Designing a Minibinder for FabR

The target is the HTH-type transcriptional repressor FabR from Pseudomonadota: MSSPRAEQKQQTRHALMSAARHLMESGRGFGSLSLREVTRAAGIVPAGFYRHFSDMDQLGLALVAEVDETFRATLRAVRRNEFELGGLIDASVRIFLDAVGANRSQFLFLAREQYGGSLPIRQAIASLRQRITDDLAADLALLNKMPHLDGAALDVFADRW

The starting design is an 82-residue minibinder: MREKYRRLLAVLREFAEAQAEGIGDPELRREFEEAVSRGFEELERRFEEAEDSEEWFEVIYSAAGLIWRASDEVLRRLRRRR

Predicted structure:
């Protein structure tokens, strides 16, 4: 059971993250955002930012973790529907579309920041890409019980041009 | 159901186009944009010729592969340019 103070701190942290996401929905990349813009959009004084993040890179890392959690929640929903609905790929497509639609700024953040100037954010995104690849390979193996699917086929993201 | 696959293909194309926006080097960005455009034009053509959900999914799978391969190529070139 969390304390009221811990709940308020979580709400303020979430407000900063939501403000950054909202600002990026207008088409801006994360690197164009300033601390003051984010705090103003969140209704928080600039000093309040530092209670939650040491700098903008740490906010960016939290946004990467948010994308990771969204992806994991989406996979759990896909697996649940497959288990209950007999493994329908069409249901998985619908679940993915809904997740992207509800979280468009998260996915655009991921796409834009892969090559951005922040090394910690790039490294976090690279780790997320690896986890996505591993999760998808495992899911494809579970969905396809055909004996012909092998590791090379599951390693499609390593298949270079 | 076909329309949901079509929408997913469009979402993947949007993701690839957003990746281009993150490339600072104008020449590399232009090359990436061209590769994405050509790749997705071919995939969209294959999608219109596809007749069942297995074929629609194969196009989606190929689109994800294109995105991944294009991303790796960009990273490879950025390392070499330093």
């Amino acid at each position: 059971m969390s304390s009221p103070r811990a709940e308020q701190k979580q709400q303020t942290r979430h407000a900063l993250m939501s403000a950054a996401r909202h600002l990026m929905e207008s088409g801006r990349g994360f690197g164009s955002l300033s601390l003051r813009e984010v705090t103003r959009a969140a209704g928080i004084v600039p000093a309040g930012f530092y209670r939650h993040f040491s700098d903008m890179d740490q906010l960016g890392l939290a946004l990467v973790a948010e994308v990771d959690e969204t992806f994991r929640a989406t996979l759990r929903a896909v697996r649940r529907n497959e288990f209950e609905l007999g493994g329908l790929i069409d249901a998985s497509v619908r679940i993915f579309l809904d997740a992207v639609g509800a979280n468009r700024s998260q996915f655009l953040f991921l796409a834009r920041e892969q090559y951005g100037g922040s090394l910690p954010i790039r490294q976090a995104i690279a780790s997320l890409r690896q986890r996505i690849t591993d999760d998808l390979a495992a899911d494809l193996a579970l969905l396809n019980k055909m004996p012909h699917l092998d590791g090379a086929a599951l390693d499609v993201f390593a298949d270079r041009w | 159901m076909r329309e949901k696959y079509r929408r997913l293909l469009a979402v993947l194309r949007e993701f690839a186009e957003a990746q281009a926006e993150g490339i600072g080097d104008p020449e590399l960005r232009r090359e990436f944009e061209e590769a994405v455009s050509r790749g997705f034009e071919e995939l969209e053509r294959r999608f219109e010729e596809a007749e069942d959900s297995e074929e629609w999914f194969e196009v989606i799978y190929s689109a994800a592969g294109l995105i991944w391969r294009a991303s790796d190529e960009v990273l490879r070139r950025l390392r070499r340019r330093r």

The site is largely helical, with hydrophobic side chains such as V93, F96 and L97, charged ones such as D90, R112 and R129, and the loop residues Y115 and W161. The binder meets it mainly through helices 1 and 3. Throughout, residues numbered up to 82 are the binder's, and higher numbers are the target's.

All structures and effects on binding here are a model's predictions, not measurements. Each round makes replacements in the baseline, the best design so far.

1. Problem: What does L8→A + Y61→W do to the starting design? Solution: Predicted binding is improved, and both replacements enter the baseline. In helix 1, the smaller A8 gives up V93 but still touches F96 and L97. In helix 3, W61 keeps tyrosine's contact with L140 and adds P147 and L149. The broader ring may cover this hydrophobic patch better, though neither change is tested alone.

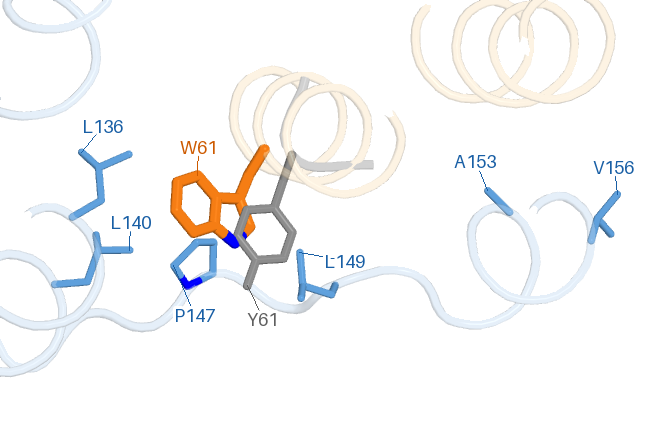
Y61→W near L140, P147 and L149, with the old side chain gray, the new one orange and target residues blue. In every panel, a dashed line is a polar contact in that particular model; the discussion ignores those that don't recur across predictions.

2. Problem: How does Q19→H in helix 1 fare? Solution: It brings a predicted gain and is carried forward. Glutamine rests against A111, while histidine also lies against Y115 and hydrogen-bonds to it. A flat, polar ring plausibly suits a tyrosine neighbor because it offers both packing and hydrogen bonding.

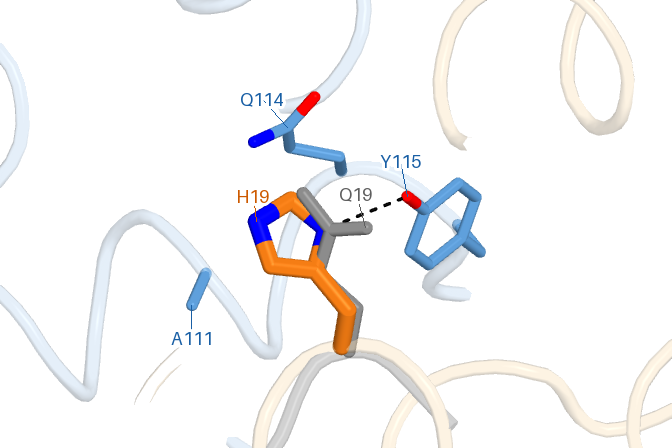
Q19→H beside the target's A111, Q114 and Y115.

3. Problem: What follows from L75→E in helix 3? Solution: The predicted loss is large, so the baseline stands. Leucine sits against Y115 and R129, but with glutamate the model cannot place the binder reliably. Despite the nearby arginine, this spot probably needs a nonpolar side chain.

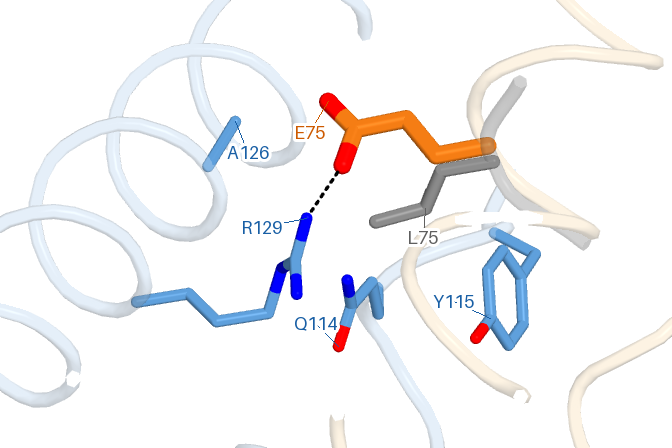
L75→E with the target's Y115 and R129.

4. Problem: What about A70→D + D72→E, both in helix 3? Solution: The pair is predicted to weaken binding and is dropped. Position 70 moves from F157 to W161, and position 72 trades its salt bridge with R129 for a backbone hydrogen bond with Y115. The binder shifts, and H19 loses its bond to Y115. A new charge among aromatic rings may be unfavorable, but either replacement could be responsible.

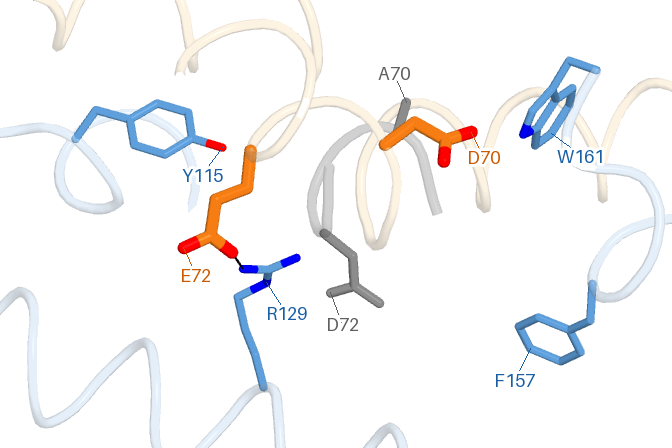
A70→D + D72→E among the target's Y115, R129, F157 and W161.

5. Problem: What is the effect of A8→V? Solution: Predicted binding is sharply reduced, and alanine stays. A8 touches F96, whereas valine touches L97 in a shifted pose that pulls the binder's E31 and F32 off W161. The starting design accommodates leucine here, so valine's branching close to the backbone may matter more than size alone.

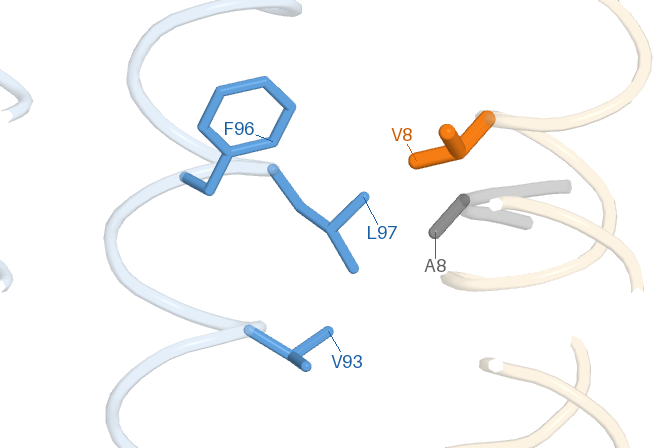
A8→V facing the target's V93, F96 and L97.

6. Problem: How does V11→I + L78→F turn out? Solution: A large predicted loss rules the pair out. In the baseline, V11 in helix 1 meets F96 and V100, and L78 in helix 3 meets Y115. The variant has no dependable pose to inspect. Both side chains grow, so crowding at either site is a possible cause.

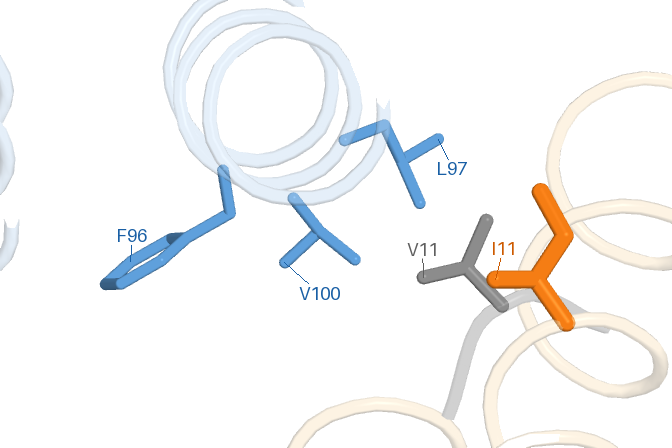
V11→I beside the target's F96, L97 and V100.

7. Problem: What happens with K4→L + D72→N? Solution: The pair is predicted to strengthen binding and joins the baseline. K4 in helix 1 forms a salt bridge with D90 but also sits near the positive R94. Leucine fits against D90, V93, R94 and L97 without that repulsion. N72 holds R129 through a hydrogen bond instead of a salt bridge. Relieving the repulsion may help, though the credit cannot be divided.

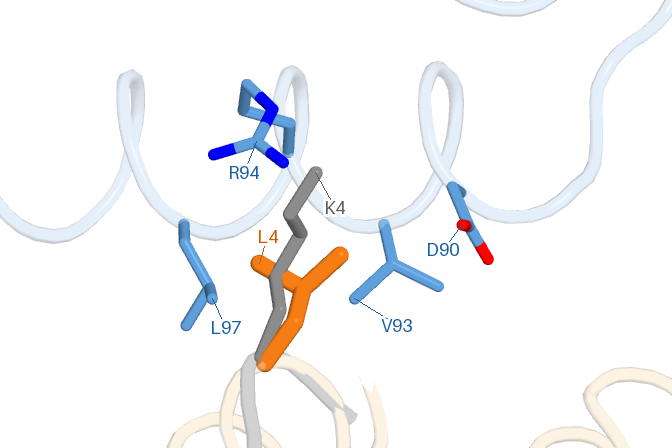
K4→L among the target's D90, V93, R94 and L97.

8. Problem: Where does H19→M + F57→M lead? Solution: It leads to a predicted loss, and neither is kept. M19 still touches A111 and Y115 but loses Q114 and the hydrogen bond to Y115. In helix 3, F57 spans I89, V93 and L149, while methionine reaches only I89. Flexible chains seem to be poor substitutes for one or both rings.

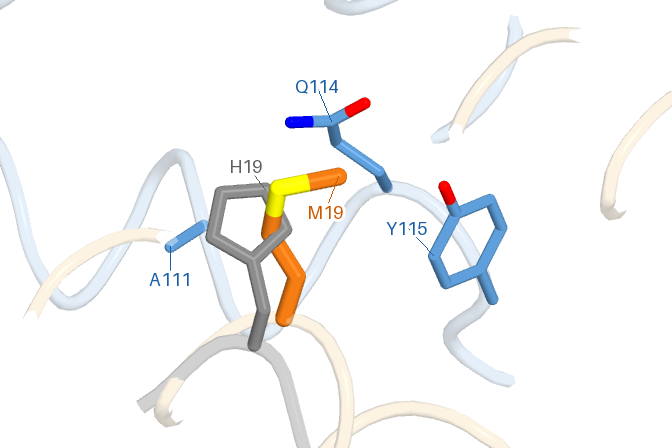
H19→M next to the target's A111, Q114 and Y115.

9. Problem: What comes of R7→V + I23→F? Solution: Predicted binding is greatly reduced, leaving the baseline as it is. Position 7 in helix 1 still touches L97, and loop position 23 still touches Y115, so these contacts do not explain the result. Elsewhere, H19 switches its hydrogen bond from Y115 to Q114, and S53 loses its bond to D90.

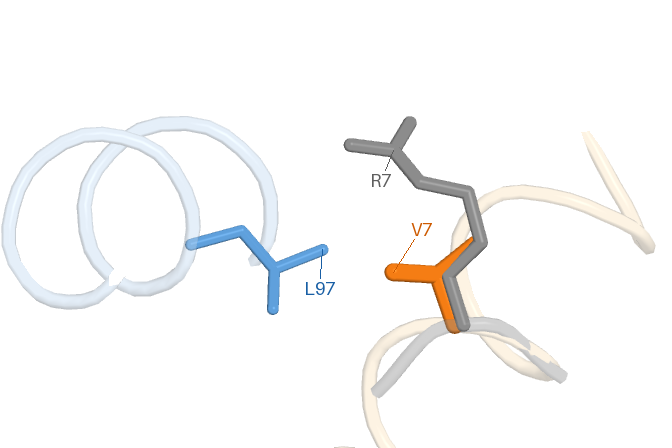
R7→V beside the target's L97.

10. Problem: How does G22→Y + E73→I compare? Solution: The pair gives a predicted loss and is set aside. G22 in helix 1 only grazes R112 and Y115, while tyrosine lies against A111 and R112. Position 73 in helix 3 keeps touching W161. Meanwhile L4 and A8 lose L97, so the added bulk may disturb the seating of helix 1.

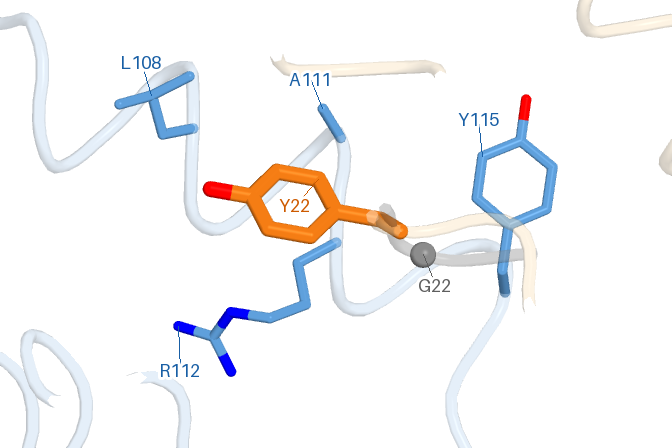
G22→Y near the target's A111, R112 and Y115.

11. Problem: What does E21→D in helix 1 change? Solution: It is predicted to weaken binding, so glutamate remains. Both acids form a salt bridge with R112, but with aspartate, E14 loses L108, H19 loses Q114 and S53 loses its bond to D90. The shorter side chain may reach R112 only at the expense of the fit elsewhere.

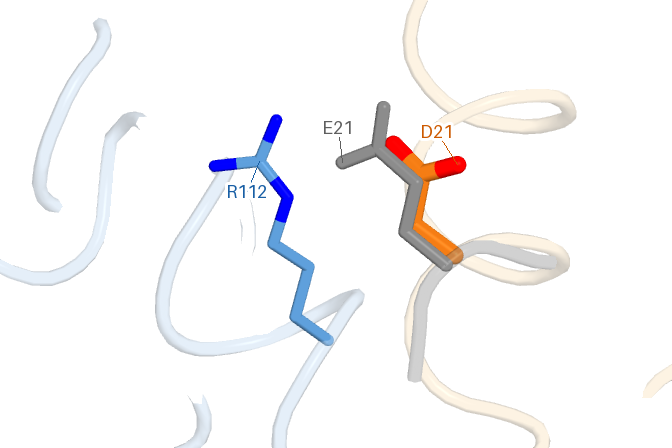
E21→D opposite the target's R112.

12. Problem: What is the result of R69→H + R82→E? Solution: Predicted binding is essentially unchanged, and the baseline is retained. In helix 3, R69 only brushes W161, while histidine rests against F157. At the C-terminus, E82 turns a like-charge encounter with R122 into a salt bridge but gives up a hydrogen bond to the backbone of Y115. These effects may cancel, or simply matter little.

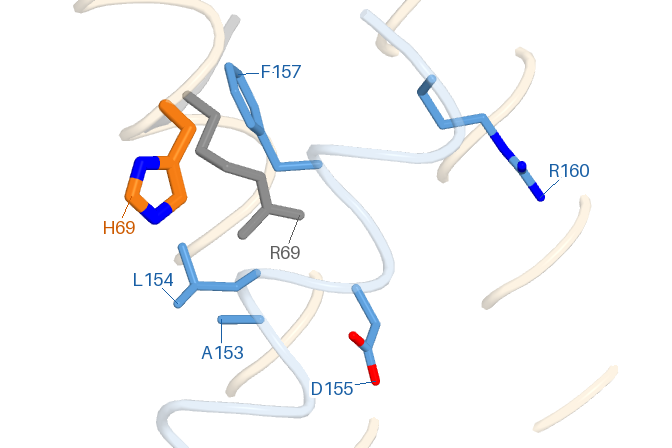
R69→H near the target's L154, F157 and R160.

13. Problem: How does the design respond to Y5→F + E73→A? Solution: Predicted binding is reduced, and both are discarded. In helix 1, F5 keeps tyrosine's contacts with I89, D90 and V93 but cannot hydrogen-bond to D90's side chain or backbone. S53 loses its bond to D90 too, and position 73 moves from W161 to F157. The missing hydroxyl is a plausible cause, though it is not isolated.

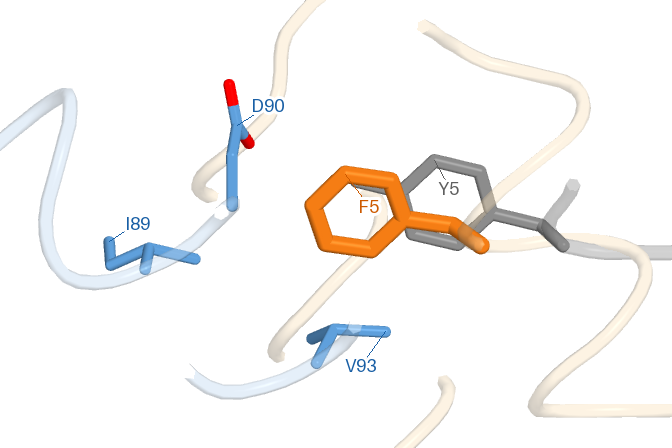
Y5→F against the target's I89, D90 and V93.

14. Problem: What difference does F15→M in helix 1 make? Solution: Predicted binding stays about the same, and phenylalanine is kept. Methionine preserves the contacts with F107 and L108 while losing V100. This patch appears to accept a sizeable hydrophobic side chain with or without a ring.

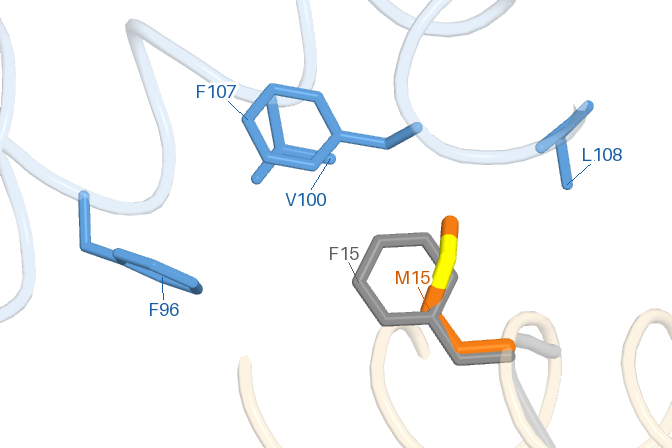
F15→M beside the target's V100, F107 and L108.

15. Problem: What happens with L4→F + L75→A? Solution: There is a large predicted loss, and the baseline holds. L4 sits against D90, V93, R94 and L97, and L75 against Y115 and R129, but the variant cannot be positioned with any certainty. Phenylalanine may crowd its site, or alanine may leave a gap. The latter would agree with round 3, which also removes L75.

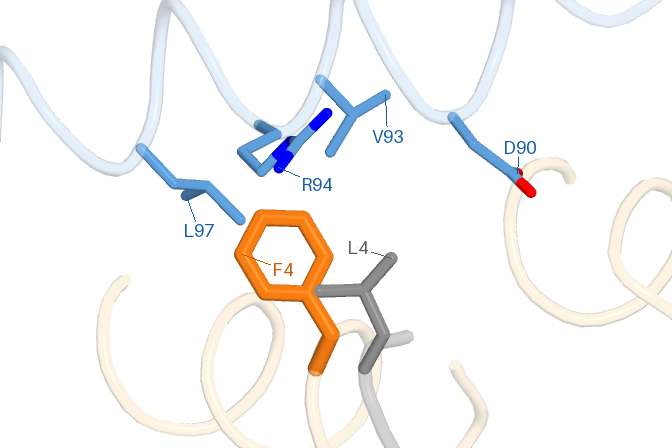
L4→F among the target's D90, V93, R94 and L97.

The best design comes from round 7 and carries K4→L + L8→A + Q19→H + Y61→W + D72→N. Its interface is confidently modelled, and its predicted binding is greatly improved over the start.

Its sequence is: MRELYRRALAVLREFAEAHAEGIGDPELRREFEEAVSRGFEELERRFEEAEDSEEWFEVIWSAAGLIWRASNEVLRRLRRRR

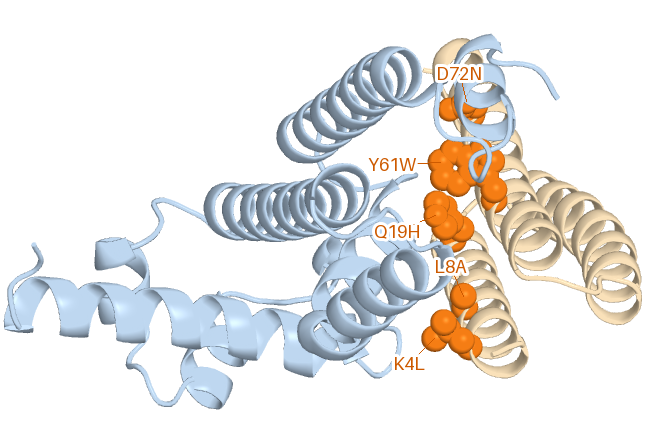
The final complex, with the target pale blue, the binder pale orange and the side chains that differ from the start as orange spheres.

Along the target's surface from I89 to L108, the predictions favor closely fitting nonpolar side chains: L4, A8, V11, F57 and either phenylalanine or methionine at 15. Y5 and S53 add hydrogen bonds to D90, and W61 ends up against A152 and A153. Around Y115, they favor a polar ring at 19 and hydrophobic cover from I23, V74, L75 and L78. The target's arginines are met by E14 at R104, E21 at R112 and the neutral N72 at R129.

The clearest things to avoid, each a predicted loss on its own, are glutamate at 75, valine at 8 and the shorter acid at 21. Paired replacements also suggest caution about extra bulk at 11, 22 or 78, a charge at 70, and removing the hydrogen-bonding groups at 5 and 19.